Side-chain swaps in a minibinder for a NUDIX hydrolase

The target is a NUDIX hydrolase from Proteinivorax, possibly a single domain of it.

Target sequence: MKWKTIDENFIHKSGFMNVKIDTASHPKLGVHQFYRVEMANWVNVVAIDKNDAFILVKQFRHGTKKVTYEVPAGAIDNGETPKEAAIRELQEETGYIGNPVYLGKVEVNPAFLNNFCYLYLMLDCQMLATQNLDLTEDIEIIHLNKKTVQDMLANECISHSLTCLALYKAFEYINKK

Starting binder sequence: MRSEKAMELFRLILRAHKEGDPEETEKYKNALKDILKASGFSDEEVANIMRIIENIMRSDDDQ

Predicted complex (target, then binder):
Amino acid sequence: MKWKTIDENFIHKSGFMNVKIDTASHPKLGVHQFYRVEMANWVNVVAIDKNDAFILVKQFRHGTKKVTYEVPAGAIDNGETPKEAAIRELQEETGYIGNPVYLGKVEVNPAFLNNFCYLYLMLDCQMLATQNLDLTEDIEIIHLNKKTVQDMLANECISHSLTCLALYKAFEYINKK
Amino acid sequence: MRSEKAMELFRLILRAHKEGDPEETEKYKNALKDILKASGFSDEEVANIMRIIENIMRSDDDQ
Repeated sequence: MKWKTIDENFIHKSGFMNVKIDTASHPKLGVHQFYRVEMANWVNVVAIDKNDAFILVKQFRHGTKKVTYEVPAGAIDNGETPKEAAIRELQEETGYIGNPVYLGKVEVNPAFLNNFCYLYLMLDCQMLATQNLDLTEDIEIIHLNKKTVQDMLANECISHSLTCLALYKAFEYINKK
Repeated sequence: MRSEKAMELFRLILRAHKEGDPEETEKYKNALKDILKASGFSDEEVANIMRIIENIMRSDDDQ
């Protein structure tokens, strides 16, 4: 057909991610190498409390070397459904629980990543406990009204692609009347 | 602290429900209520938390 994988080599292999370089052939374009990254699937969670405040997080991201505003997010664990992961990640990162609504599934970046991100809305969120963060996490919880979130999207203060997508899908769900 | 216990109990409730163990589910629900009250949660907050848990469990039953 088009591309045929001839060979796959690990550059890096861990329980967190695999970095590979594939050798592939194309009948017209010849033989070339392509980097790939294999990771677990993710969840992104738009959480809204009973006062219609959006619960976002603020954290430093090593990929861009900047502090970003994001929705709560994380990897789906082995044996876990996406819904279970969404509930767990919201609780761990913010201490909140809420009523889950599935918003959809997206490819993260099919150019080199193999994973999907499952998008959830959590309604009527209530704080159960304080954060339970991983050893390398420093996450600040932020409560924002809808108008402020919309302004931050418009001025690109919120600019993480999956966060933006999750928020727009949540608005679509909420505004359906 | 007590916050960690509440999070643990929440996860235990959901796991016990998934495993079809109603006796353990109810045990953990009662323990969670007790911990929340001891931690200063209002009756309304406890009721909201328990309602969310019931909604999550009910949605799993529909699967």

Every structure and binding effect described here is predicted by computation, not measured.

Q: What do K18R in the binder's first helix and L36F in its second do to the starting design?

A: The candidate scores far below it. Originally K18 forms a salt bridge with target E84, and L36 rests against target L128. Both swaps keep the chemical class while enlarging the side chain, but the calculation cannot place this binder reliably, so the cause stays unclear. The starting design remains the incumbent.

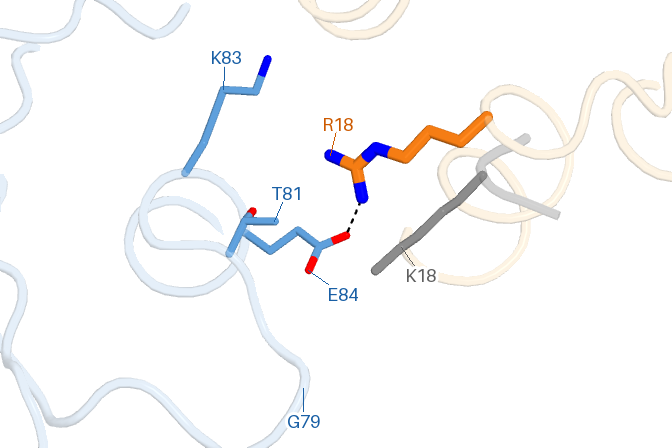
K18R near target K83 and E84, with the old side chain in gray, the new one in orange and target residues in blue. These views use one predicted model apiece and draw its polar contacts as dashes; only those that persist from model to model count as bonds in the text.

Q: How do E44Q and I56T, both in the third helix, fare?

A: They underperform badly in silico. Binder position 44 has no lasting hold on the target before or after. I56 lies against target I87 and P100, whereas T56 has only a backbone hydrogen bond to target K83. Giving up nonpolar contact for a smaller, polar side chain is the likelier cost. Neither swap is kept.

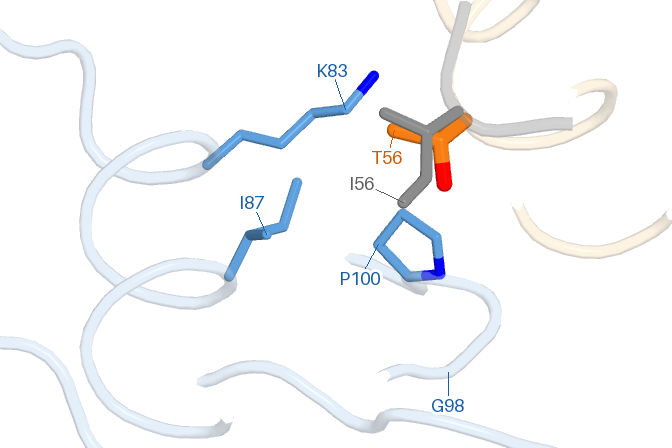
I56T with target K83, I87 and P100.

Q: What happens with R2L and A6R, near the start of the first helix?

A: The calculation favors the pair, which becomes part of a new incumbent. Position 2 makes no consistent contact either way. Like the alanine, R6 leans on target L128, but it also hydrogen-bonds to that residue's backbone. A long carbon chain with a donor at its tip seems well suited to this target loop. Binder S3 gains a hydrogen bond to the backbone of target T130 and binder R11 a salt bridge to target E92, while binder L36 leaves L128.

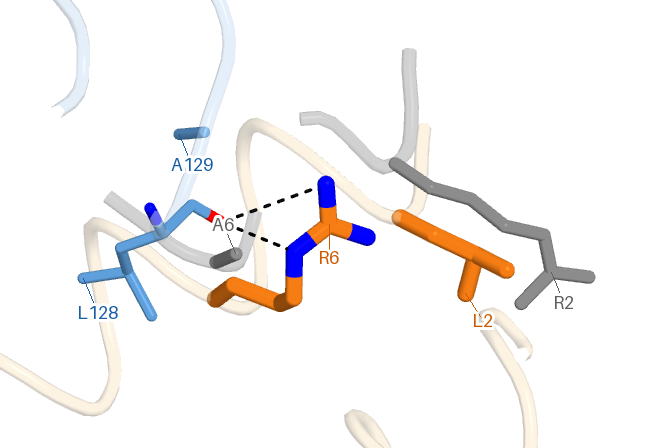
A6R and R2L, with target L128 and A129.

Q: What about F10G in the first helix, with F41L in the loop after the second?

A: Together they are predicted to destabilize the complex severely, and are dropped. The F10 ring covers a nonpolar patch made of target I87, I97 and L128, and glycine loses all of it. F41 only grazes target Q126 to L128, and leucine holds no contact. The missing ring at 10 probably matters more, especially as glycine also tends to weaken helices.

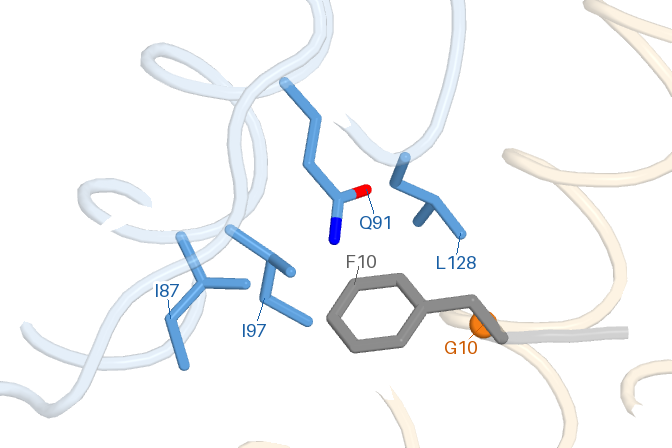
F10G with target I87, Q91, I97 and L128.

Q: How does E45V, in the third helix, compare?

A: It scores about level with the incumbent, which stays. Glutamate and valine both sit against target Q126, suggesting that this contact does not need a charge.

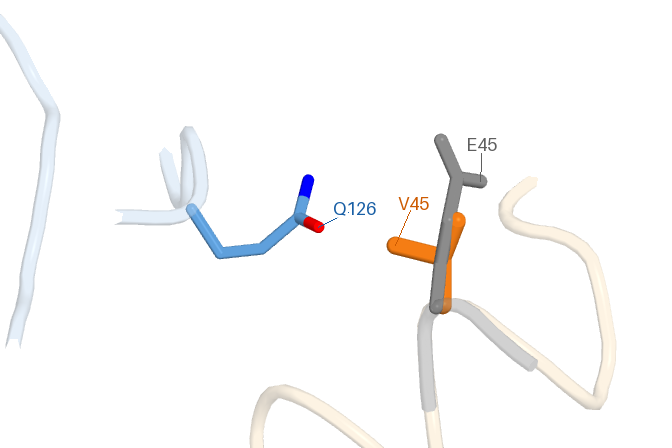
E45V with target Q126.

Q: And E45Q with I52R, in the same helix?

A: The calculation strongly disfavors this candidate, and it is discarded. In the incumbent, E45 touches target Q126 and I52 lies over target I97 and G98. No trustworthy binding arrangement emerges after the swaps. Since position 45 tolerates valine, suspicion falls on the long, charged arginine at a nonpolar site.

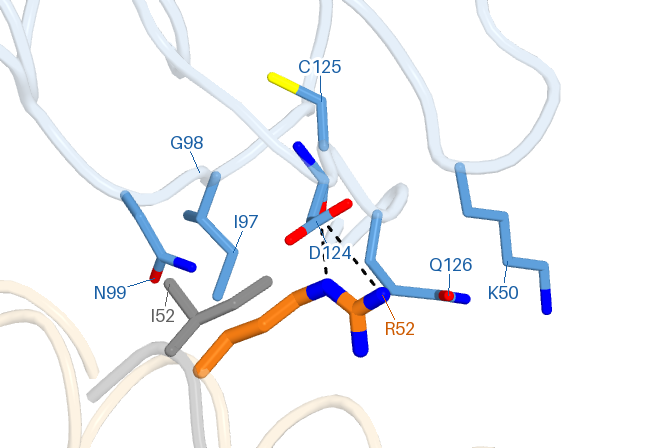
I52R with target I97, G98, N99 and D124.

Q: What comes of I52L and I56V, one turn apart on the third helix?

A: They score far below the incumbent and are not kept. L52 retains target I97 and G98 and also reaches D124. V56, one carbon shorter than isoleucine, merely brushes target I87 and P100, where I56 sits snugly. Both swaps are nonpolar, so side-chain length and shape appear to matter here too.

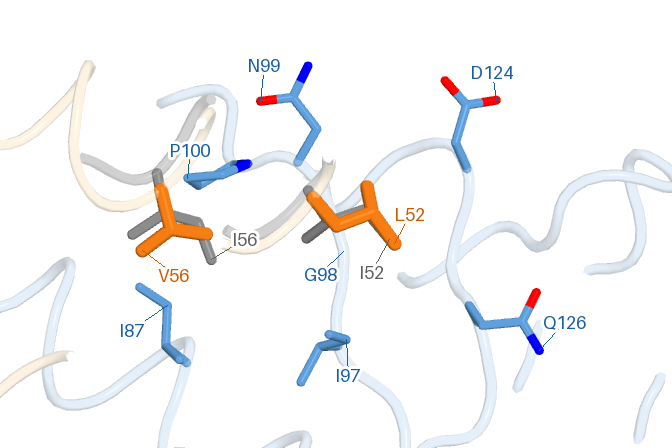
I52L and I56V with target I87, I97, G98, P100 and D124.

Q: How do I49S and I56D, also in the third helix, perform?

A: They underperform by a wide margin in silico and are set aside. Serine gives up most of the contact I49 has with target Q126 and L128. D56 still meets target I87 and hydrogen-bonds to N99, but loses P100. Several other hydrogen bonds appear, yet they may not repay the lost nonpolar contact and the cost of putting a charge against I87.

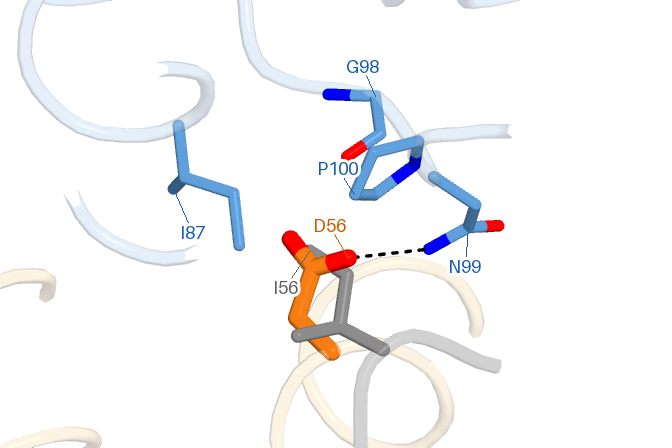
I56D with target I87, G98, N99 and P100.

Q: What if the loop swap F41K accompanies I52L?

A: The pair is predicted to destabilize the complex greatly, so the incumbent stands. Of the three target residues F41 skims, lysine retains only a faint touch on M127. L52 adds target N99 and Q126 to I97 and G98, but binder I49 loses Q126 and L128, and binder N55 loses its hydrogen bond to N99. Leucine may disturb the helix's seating, though F41K could equally be responsible.

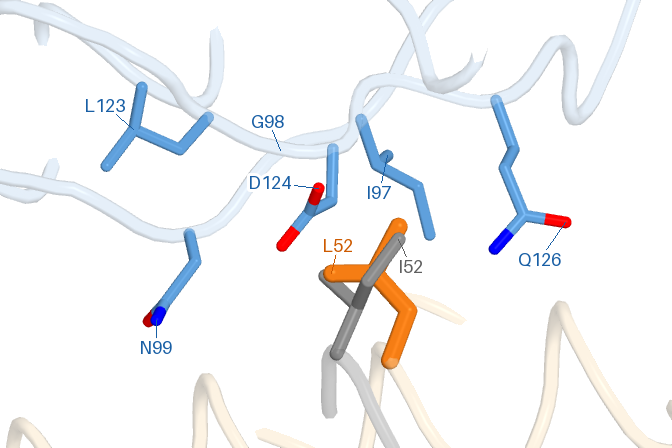
I52L with target I97, G98, N99 and Q126.

Q: What is the effect of R6W and R11D in the first helix?

A: Both are left behind, as the calculation heavily disfavors the candidate. W6 spreads over target Q91, I97 and L128 but lacks arginine's hydrogen bond to the L128 backbone. D11 reverses a charge and loses the salt bridge to target E92. Binder S3 also lets go of target T130, and binder F10 of L128. The larger ring apparently cannot make up for these losses.

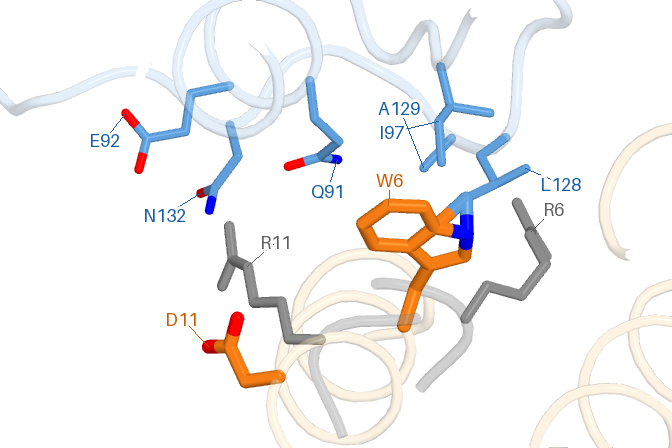
R6W and R11D with target Q91, E92, I97 and L128.

Q: How do R6D and L14F, in the same helix, turn out?

A: They score well below the incumbent and go no further. D6 loses both of arginine's interactions with target L128, plausibly because it is short and cannot donate a hydrogen bond. F14 loses leucine's light touch on target I87. The binder shifts on the target, its first two residues taking up contacts with M127 to A129 while binder S3 separates from T130.

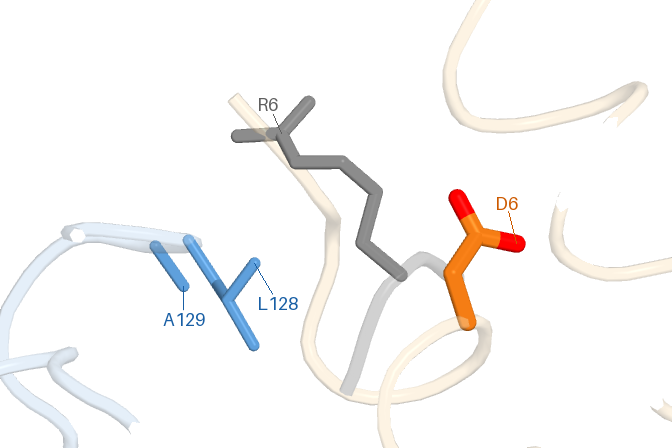
R6D with target L128 and A129.

Q: What do I52K and D60R do in the third helix?

A: The candidate underperforms sharply in silico and is dropped. The incumbent's I52 covers target I97 and G98, and its D60 forms a salt bridge with target K83. The new complex is too uncertain for its contacts to be read. A charge at the nonpolar site, or repulsion between R60 and K83, could each explain the result.

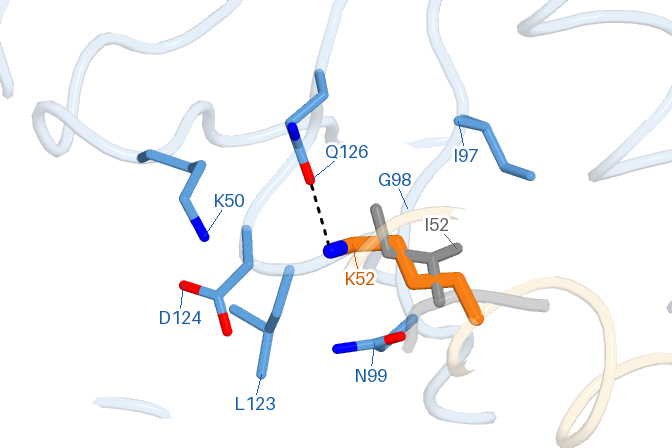
I52K with target I97, G98, N99 and D124.

Q: What about R6F in the first helix with N48H in the third?

A: These swaps are strongly disfavored by the calculation, and neither carries forward. H48 presses closer than asparagine to target K50 and Q126 and hydrogen-bonds to the D124 backbone. F6 contacts target I97 and L128 but cannot bond to the L128 backbone. Binder S3 again loses target T130, as in every candidate that replaces R6, which suggests that arginine helps position this end of the helix.

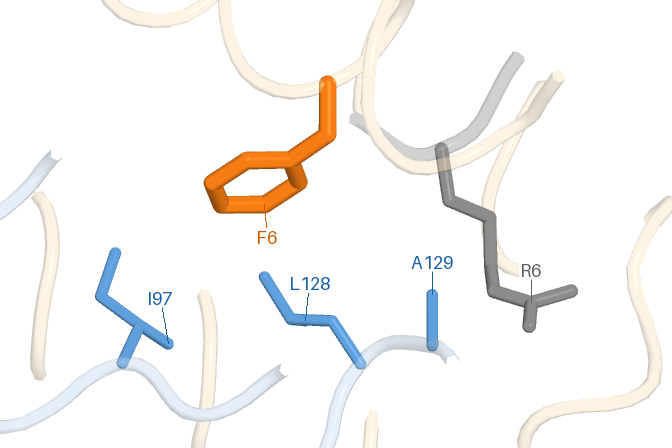
R6F with target I97, L128 and A129.

Q: How does M7R, in the first helix, fare?

A: It is predicted to stabilize the complex and joins the incumbent. Methionine lies along target Q91, A129 and N132. Arginine keeps Q91 and N132 and adds a hydrogen bond to the backbone of target T130. The gain belongs to this one swap, and probably comes from adding a donor while preserving a long side chain.

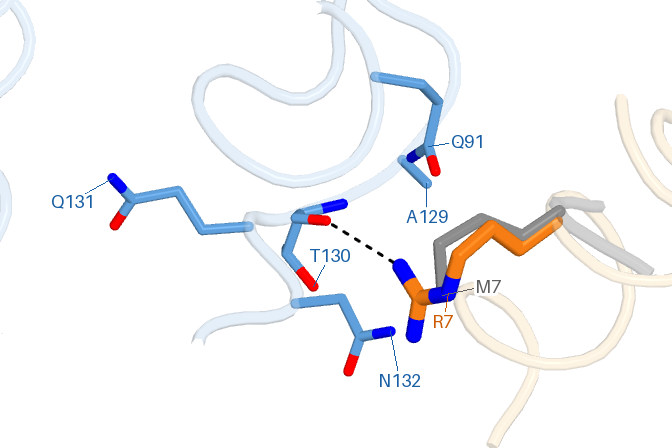
M7R with target Q91, A129, T130 and N132.

Q: What follows from I49T and D60L in the third helix?

A: The candidate outperforms the incumbent in silico and replaces it. Threonine only skims target Q126 and L128, which I49 contacts firmly. L60 trades the salt bridge with target K83 for nonpolar contact with K83 and I87. Binder F10 gains target Q91, I53 gains I97 and Q63 hydrogen-bonds to T81, while I56 leaves P100. Better coverage around target I87 may outweigh the losses, but neither swap is tested alone.

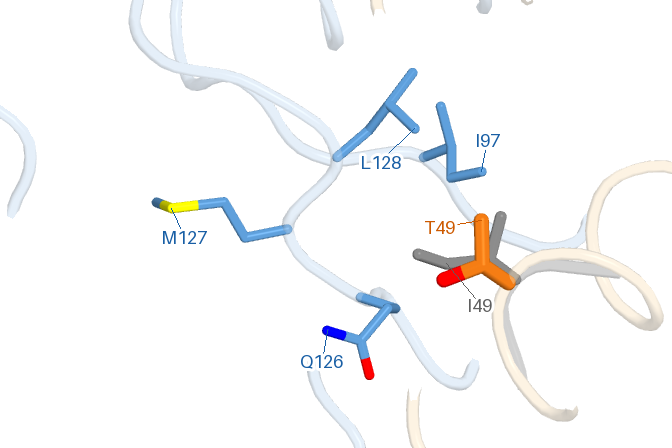
I49T with target I97, Q126 and L128.

Q: What do R51E and S59A, in that same helix, change?

A: The calculation finds little difference, and the incumbent stays. Position 51 has no stable target contact with either charge. A59 loses serine's side-chain hydrogen bond to target K83, keeps the backbone one and touches target P100, while binder L60 reaches target E84. These small changes may cancel.

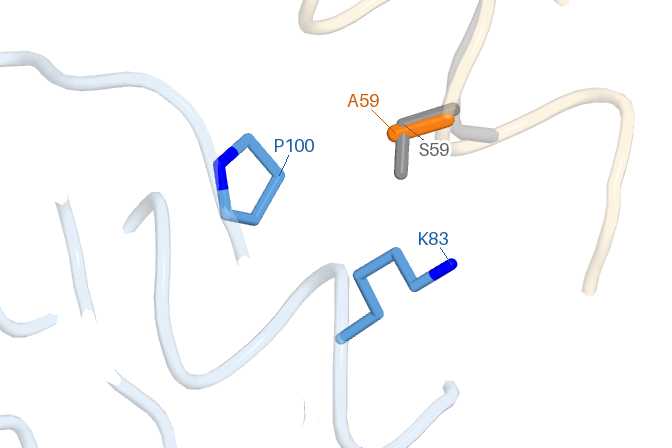
S59A with target K83 and P100.

Q: Which design comes out best overall?

A: The one carrying R2L, A6R, M7R, I49T and D60L, which scores far above the start and has a confidently predicted interface.

Final binder sequence: MLSEKRRELFRLILRAHKEGDPEETEKYKNALKDILKASGFSDEEVANTMRIIENIMRSLDDQ

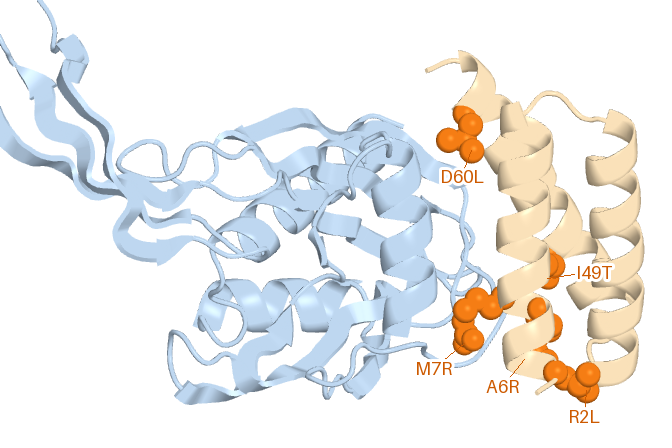
The final complex, with the target in pale blue, the binder in pale orange and side chains that differ from the start as orange spheres.

Q: What does this target want from a binder?

A: The predictions favor nonpolar cover for target I87, I97 and L128: an aromatic ring at binder position 10, isoleucines at 52, 53 and 56, and leucine at 60. They also favor hydrogen bonds to the backbone of the target loop from L128 to Q131, supplied by binder S3 and by arginines at 6 and 7. Around this core, binder K18 pairs with target E84, N55 with N99, and Q63 with T81. Binder positions 45, 51 and 59 look more tolerant.

The predictions argue against removing the ring at 10, putting an aromatic or acidic residue at 6, placing a charge or even leucine at 52, and making 56 smaller or polar. Each warning rests on paired swaps, so the repeated patterns at 6, 52 and 56 are more persuasive than any one candidate.